Minibinder design against a Sistotremastrum DRBM domain-containing protein

Target sequence, possibly one domain of the protein: MPGQTEWQRFQALIRAHQFQTDDYLNKLNELAQQNHINLTWNDTSDGPSHDKLWQSYPTVGGEALGKFLQAAANRQAARGLSAREVYSQIRGL

Starting binder: DELLSKETKEEIIELLKKAGFEVDAIMVNLFSNAYFISVLVKIKDGPEVIIFKFRYPAKSKLPSKEEILEDLKRAIEEVKKKLQ

In silico complex, binder last:
Amino acid sequence: MPGQTEWQRFQALIRAHQFQTDDYLNKLNELAQQNHINLTWNDTSDGPSHDKLWQSYPTVGGEALGKFLQAAANRQAARGLSAREVYSQIRGL
Amino acid sequence: DELLSKETKEEIIELLKKAGFEVDAIMVNLFSNAYFISVLVKIKDGPEVIIFKFRYPAKSKLPSKEEILEDLKRAIEEVKKKLQ
Repeated sequence: MPGQTEWQRFQALIRAHQFQTDDYLNKLNELAQQNHINLTWNDTSDGPSHDKLWQSYPTVGGEALGKFLQAAANRQAARGLSAREVYSQIRGL
Repeated sequence: DELLSKETKEEIIELLKKAGFEVDAIMVNLFSNAYFISVLVKIKDGPEVIIFKFRYPAKSKLPSKEEILEDLKRAIEEVKKKLQ
């Protein structure tokens, strides 16, 4: 549709596809890839090298979606929590 | 879930709005005997994101609103120097 961003398109796709597992990170990446949505994850950390708090949030179509920032003890877990937040908020869960 | 009061969050948002930033997220985590406070903002009209990060030793309570706001004011000043 004219004027629709990739993020708006991705939201519609998420609303239309109920995930059957709690593997939200992989499922969002798969959904984005299958629909040619540019989904990337931005990671950062803080704290001493052996005890870092990791944070992650997504970018969709160049739009940084900082409101889905989540934190965990490692990068993959932070991405997973952020992915879960995206899915939950967009589906109204 | 709410380690920061609604009033503190509102003051953080207003301070950043006055400085030209739009707040996307405010997070507080108790991790490894410290409170980690992160404030994720966008620069108005840009795709760029800044995360203001603060770490406070966990004694038994989150630092005061006044301490958080003073640290944020200093961080805002430093970021503005770098943007010049």

All structures and binding outcomes described here were predicted by computation, and none was measured.

The first trial put tryptophan in place of the binder's Asn29 and tyrosine in place of Phe31, both on its first strand. Asn29 had touched target Leu53, and Phe31 target Asp51, Lys52, Leu53 and Ala73. The variant outperformed the starting design in silico and became the reference. Trp29 spread across target Leu53, Gln55, Leu69, Gln70 and Ala71, while Tyr31 hydrogen-bonded to the target's Lys52 backbone. The broad indole ring probably covered more nonpolar surface, though the replacements were not tested separately.

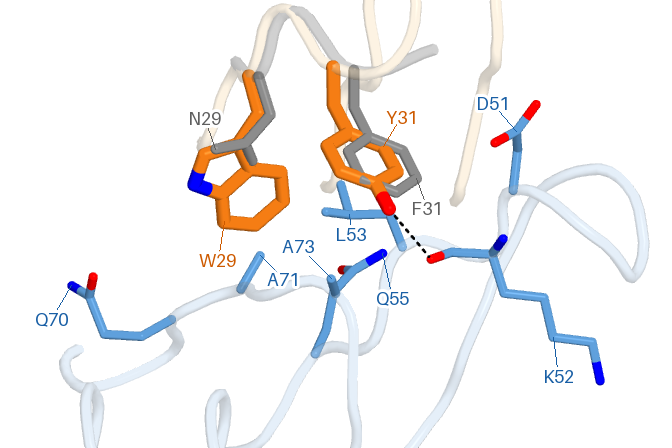
Trp29 and Tyr31 near target Lys52, Leu53, Gln55 and Ala71, with old side chains gray, new ones orange and target residues blue. In every panel, a dashed line is a polar contact in that particular model; the discussion ignores those that don't recur across predictions.

The second trial placed leucine at both Met27, which lay against target Leu69, and third-strand Ile51, which lay against target Tyr57. Predicted binding weakened sharply. Leu27 kept its contact, but Leu51 left Tyr57 and only grazed the target, and Trp29 lost target Leu69. Isoleucine's branching near the backbone may suit this strand position better.

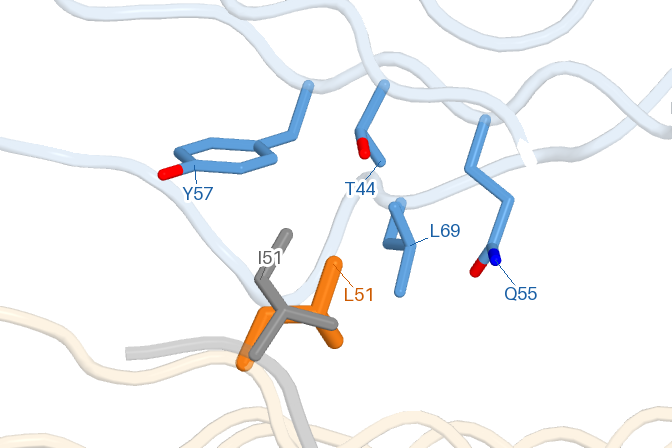
Leucine in place of Ile51, with target Thr44, Gln55, Tyr57 and Leu69.

The third trial combined glutamate in place of Asp24, lysine in place of Tyr31 and leucine in place of Ser38. Asp24 had touched target Gly66, Tyr31 had covered target Lys52, Leu53 and Ala73, and Ser38 had hydrogen-bonded to target Gln55. The set was computed to be strongly unfavorable. Glu24 bonded to the Gly66 backbone and Lys31 formed a salt bridge with target Asp51, but these apparently could not offset losing the ring and the serine's hydrogen bond.

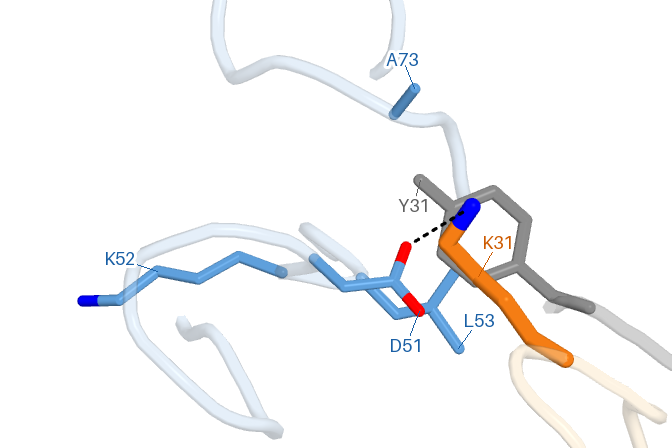
Lysine in place of Tyr31, with target Asp51, Lys52, Leu53 and Ala73.

In the fourth trial, phenylalanine went in place of Leu40, glutamate in place of Lys53 and lysine in place of Phe54. Leu40 had rested on target Tyr57, Gly66 and Leu69. Lys53 had hydrogen-bonded to target Thr44 and the Ser45 backbone beside Asp46, which Phe54 only brushed. The variant underperformed badly in silico, and no reliable binding arrangement emerged. Crowding at position 40 and repulsion between Glu53 and target Asp46 were possible causes.

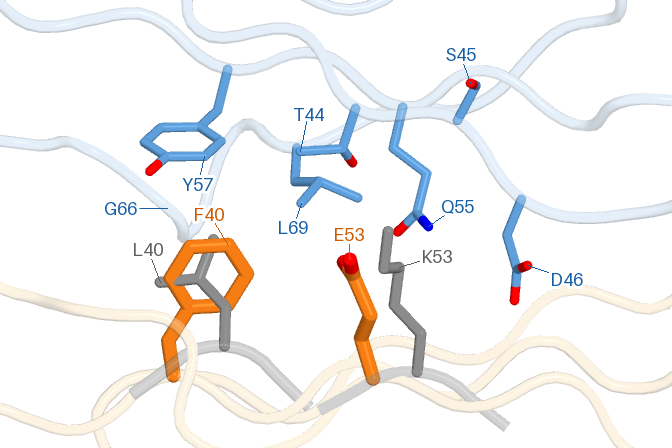
Phenylalanine in place of Leu40 and glutamate in place of Lys53, with target Thr44, Asp46, Tyr57 and Leu69.

The fifth trial used glutamate in place of Asp24, proline in place of Tyr31 and histidine in place of Phe36. The old residues had met target Gly66, the Lys52, Leu53 and Ala73 patch, and Asp46, Gly47 and Leu53, respectively. This was predicted to weaken binding greatly. Glu24 and Pro31 hardly reached the target, and His36 kept only Leu53. Aromatic cover around that leucine shrank, and proline may also have distorted the strand.

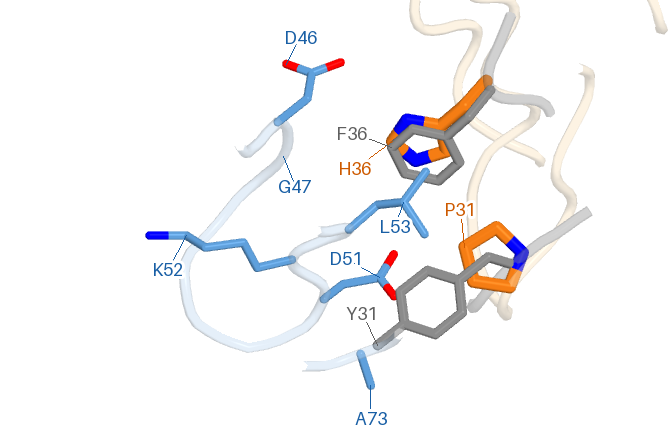
Proline in place of Tyr31 and histidine in place of Phe36, with target Asp46, Asp51 and Leu53.

The sixth trial introduced tyrosine in place of Phe36 and glutamate in place of both Val49 and Lys53. Phe36 and Lys53 had both touched target Asp46, while Val49, in a loop, skimmed target Tyr57 and Ala64. In silico, the design fell far below the reference. Tyr36 held target Asp46 and Leu53, and Glu49 settled against Tyr57 and Ala64. Glu53 still bonded to target Thr44 but brought negative charge close to Asp46, a likely penalty.

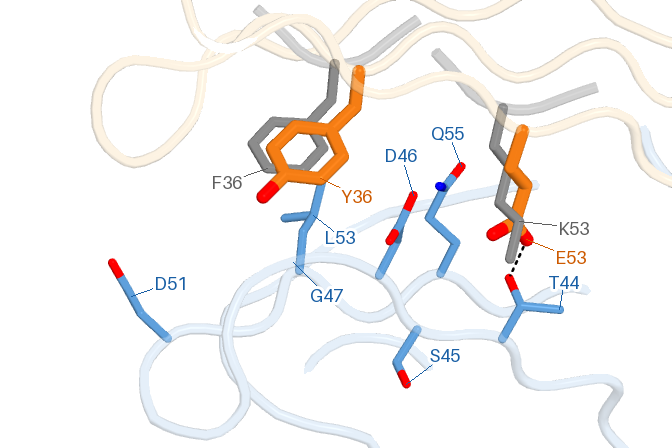
Glutamate in place of Lys53 and tyrosine in place of Phe36, with target Thr44, Asp46 and Leu53.

The seventh trial put valine in place of Ala25 and isoleucine in place of Arg55. Both had been marginal, Ala25 near target Gly66 and Lys67, and Arg55 near target Asp46, Gly47 and Pro48. The pair was computed to be unfavorable. Val25 reached target Leu69, but the binder's Met27 lost it and Asp24 lost Gly66, suggesting that contacts were merely traded. Ile55 set a nonpolar group against the charged Asp46.

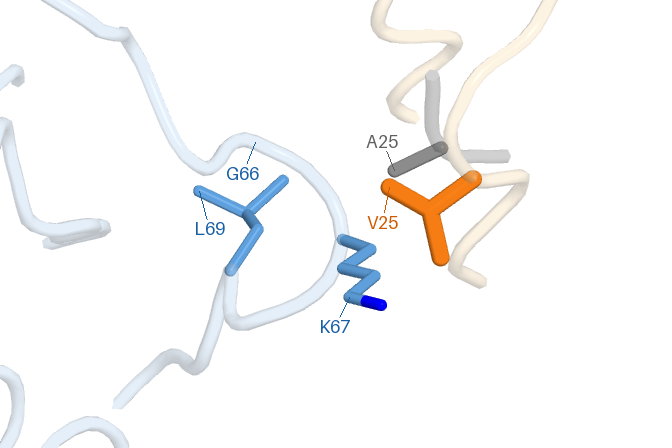
Valine in place of Ala25, with target Gly66, Lys67 and Leu69.

The eighth trial altered the second strand, with methionine in place of Phe36 and isoleucine in place of Leu40. Phe36 had covered target Asp46, Gly47 and Leu53, and Leu40 target Tyr57, Gly66 and Leu69. A large loss of binding was predicted. Met36 gave up Gly47, Ile40 gave up Tyr57, and Asp24 left Gly66. Side-chain shape seemed to matter beyond hydrophobicity alone.

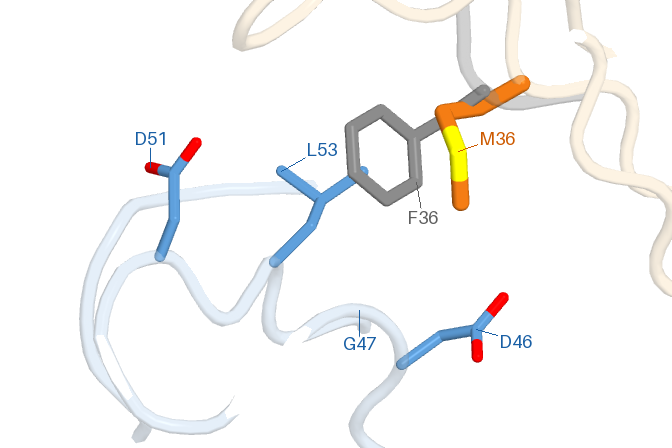
Methionine in place of Phe36, with target Asp46, Gly47, Asp51 and Leu53.

The ninth trial brought together glutamate in place of Asp24, tyrosine in place of Phe36 and alanine in place of Leu40. Asp24 and Leu40 had shared target Gly66, Leu40 also met Tyr57 and Leu69, and Phe36 lay over target Asp46, Gly47 and Leu53. The combination was predicted to strengthen binding and became the reference. Glu24 hydrogen-bonded to the target backbone at Gly66 and Lys67, Tyr36 kept Asp46 and Leu53, and Ala40 touched only Gly66. The binder's Pro47 gained a backbone hydrogen bond with target Ala64, and Tyr31 bonded to target Asp51. The smaller alanine may have let the Ala64 to Lys67 loop approach more closely, although no variant isolated it.

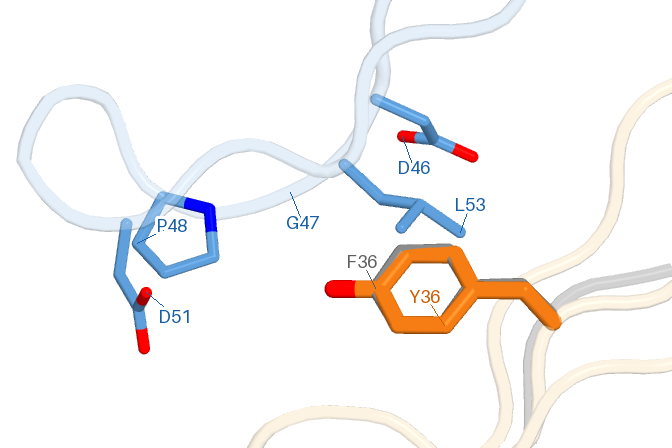
Tyrosine in place of Phe36, with target Asp46, Gly47, Asp51 and Leu53.

The tenth trial tested tryptophan in place of Val49 and tyrosine in place of Ile51. Both old residues had touched target Tyr57, with Val49 also on Ala64 and Gly66, and Ile51 on Leu69. The variant heavily underperformed the new reference in silico. Trp49 bonded to the Ala64 backbone, but neither ring kept Tyr57, and Glu24 lost its backbone bonds. The added bulk probably displaced the target loop.

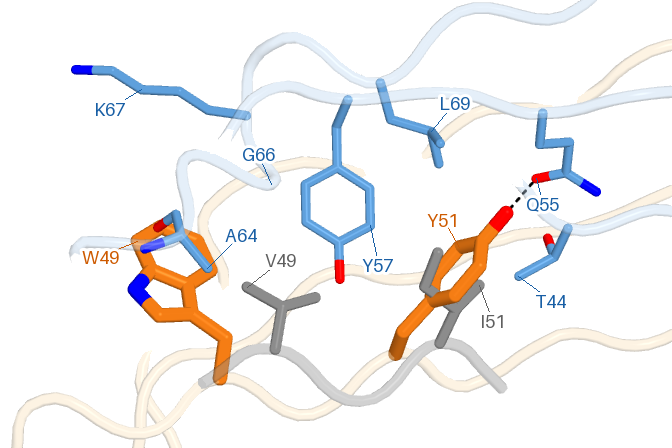
Tryptophan in place of Val49 and tyrosine in place of Ile51, with target Tyr57, Ala64, Gly66 and Leu69.

The eleventh trial put alanine in place of Glu24, Lys53 and Arg55. Glu24 had bonded to target Gly66 and Lys67, Lys53 had bonded to target Thr44 and Ser45, and Arg55 was peripheral. The change was computed to be highly unfavorable, leaving the binder's placement uncertain. Removing hydrogen bonds from separate parts of the interface plausibly explained this.

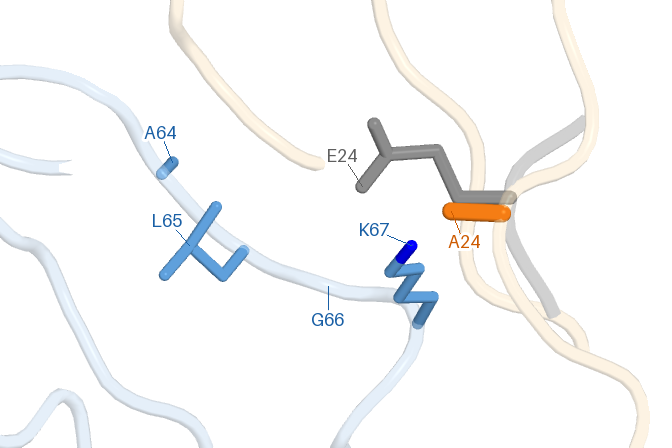
Alanine in place of Glu24, with target Ala64, Leu65, Gly66 and Lys67.

In the twelfth trial, valine went in place of Trp29, which spanned target Leu53, Gln55 and Leu69 to Ala71, and arginine in place of Tyr36, which lay on target Asp46 and Leu53. Predicted binding dropped steeply. Val29 made no lasting contact, and Tyr31 lost target Asp51 and Lys52. Arg36 formed salt bridges with Asp46 and Asp51, but charge pairing seemed a poor substitute for the missing rings.

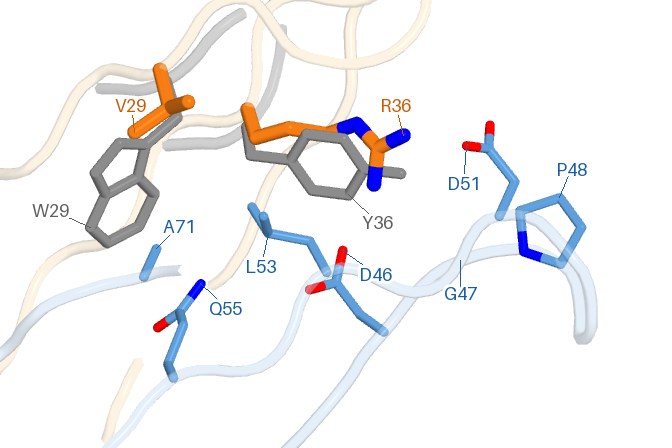
Arginine in place of Tyr36 and valine in place of Trp29, with target Asp46, Asp51, Leu53 and Gln55.

The thirteenth trial used lysine in place of Pro47, proline in place of Val49 and arginine in place of Lys53. Pro47 had bonded to the target's Ala64 backbone, Val49 had touched target Tyr57, Ala64 and Gly66, and Lys53 had bonded to target Thr44 and Ser45. This design underperformed in silico. Lys47 disengaged, Pro49 lost Gly66, Lys42 lost its bond to Ala64, and Arg53 exchanged Ser45 for target Gln55. Moving the proline may have reshaped the binder's loop.

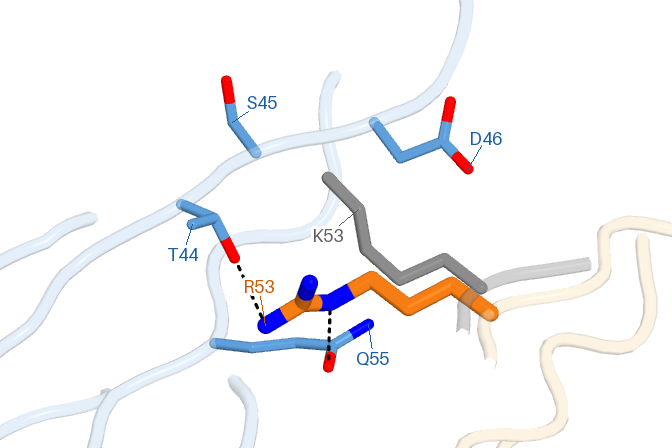
Arginine in place of Lys53, with target Thr44, Ser45, Asp46 and Gln55.

The fourteenth trial put proline in place of Glu24, which bonded to target Gly66 and Lys67, and leucine in place of Ala25, which only grazed them. Binding was predicted to be far weaker, and the complex could not be modelled with confidence. Proline cannot make glutamate's side-chain hydrogen bonds, and it may have disrupted the strand as well.

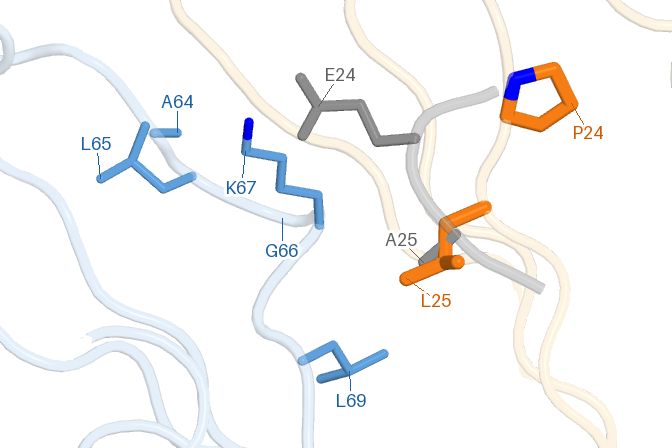
Proline in place of Glu24 and leucine in place of Ala25, with target Gly66, Lys67 and Leu69.

The fifteenth trial placed histidine at Ala25 and phenylalanine at loop residue Glu48, which had lightly touched target Gly66 and Lys67, and target Ala64, respectively. The computed effect was unfavorable. His25 met Lys67 and Leu69 and bonded to the Leu69 backbone, while Phe48 stayed marginal. Trp29 lost Leu69, so a larger residue at 25 may again have gained contact at another's expense.

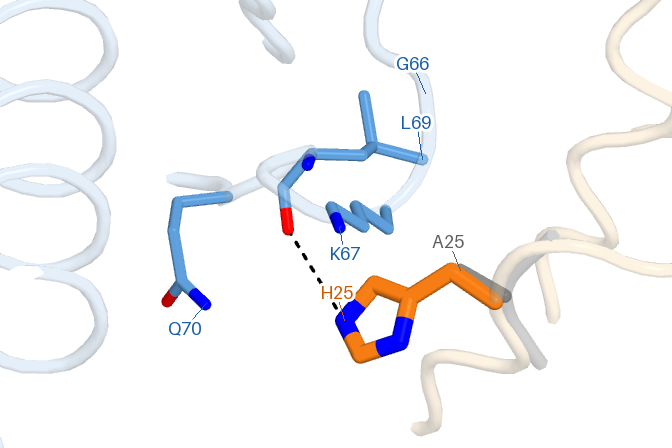
Histidine in place of Ala25, with target Gly66, Lys67, Leu69 and Gln70.

The sixteenth trial introduced valine in place of Tyr36, which covered target Asp46 and Leu53, and tyrosine in place of Phe54, which brushed Asp46. It underperformed by a wide margin in silico. Val36 retained only Leu53, Tyr54 had no stable contact, and Trp29 lost target Leu69. Valine was probably too short to cover the same surface.

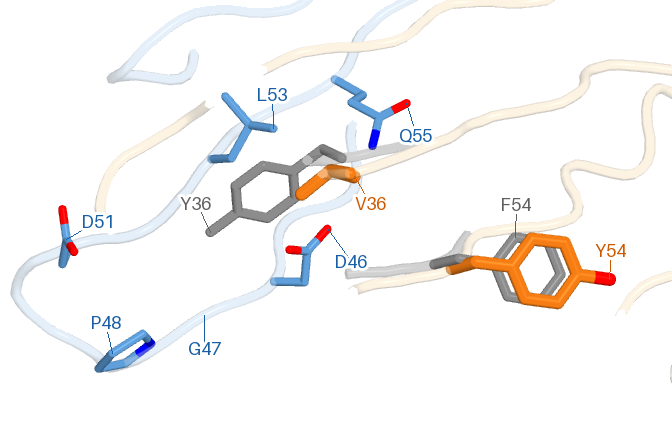
Valine in place of Tyr36 and tyrosine in place of Phe54, with target Asp46, Gly47 and Leu53.

The seventeenth trial combined alanine in place of Leu16, aspartate in place of Glu24 and phenylalanine in place of Tyr31. Helical Leu16 had no regular target contact, Glu24 had bonded to target Gly66 and Lys67, and Tyr31 to target Asp51. Predicted binding was essentially unchanged, and the reference was kept. Asp24 retained the Gly66 bond, and Phe31 covered the same target residues as tyrosine. The acid group and the ring thus seemed more important than chain length or the hydroxyl.

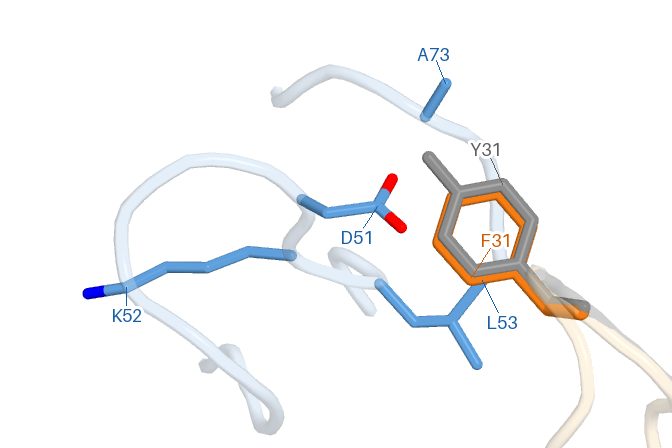
Phenylalanine in place of Tyr31, with target Asp51, Lys52, Leu53 and Ala73.

The eighteenth trial put asparagine in place of Ser32, valine in place of Ala40 and proline in place of Arg55. Ser32 had hydrogen-bonded to target Asp51, Ala40 had touched target Gly66, and Arg55 had skimmed target Asp46 to Pro48. The set was computed to be very unfavorable. Asn32 kept the bond and Val40 added target Leu69, but Glu24 lost its hold on target Lys67. Valine may have held that loop away, or Pro55 may have disturbed the third strand.

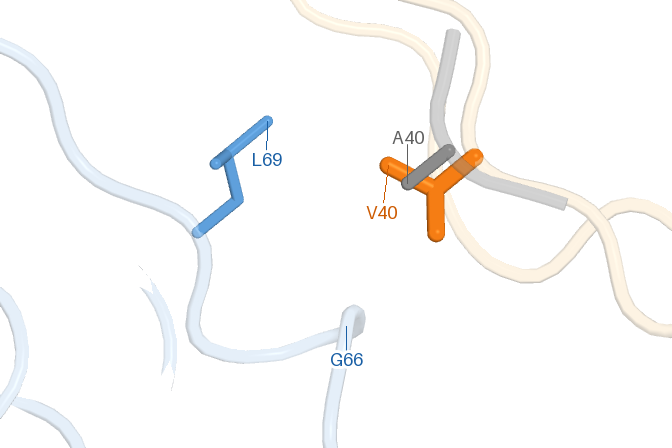
Valine in place of Ala40, with target Gly66 and Leu69.

The best design overall came from the ninth trial and carried Glu24, Trp29, Tyr31, Tyr36 and Ala40. It far outperformed the starting design in silico, with a confidently predicted interface.

Final binder: DELLSKETKEEIIELLKKAGFEVEAIMVWLYSNAYYISVAVKIKDGPEVIIFKFRYPAKSKLPSKEEILEDLKRAIEEVKKKLQ

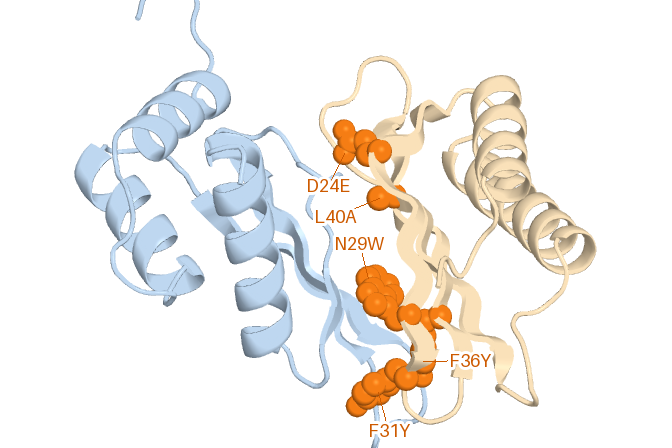
The whole final complex, with the target pale blue, the binder pale orange and side chains that differ from the start as orange spheres.

The predictions favored aromatic cover around target Leu53: tryptophan at binder position 29, and tyrosine or phenylalanine at 31 and 36. Along the target's Ala64 to Lys67 loop, they favored an acid at 24, alanine at 25 and 40, and Pro47, with compact Val49 and Ile51 against target Tyr57. Lys53 bonded to target Thr44 and Ser45, Ser32 to target Asp51, Ser38 to target Gln55, and Lys42 to target Ala64 while pairing with Glu63.

With the caution that every replacement was tested alongside others, the predictions argued against extra bulk at 25, 40, 49 and 51, negative charge at 53 beside target Asp46, new prolines in the strands, and giving up aromatic rings for salt bridges.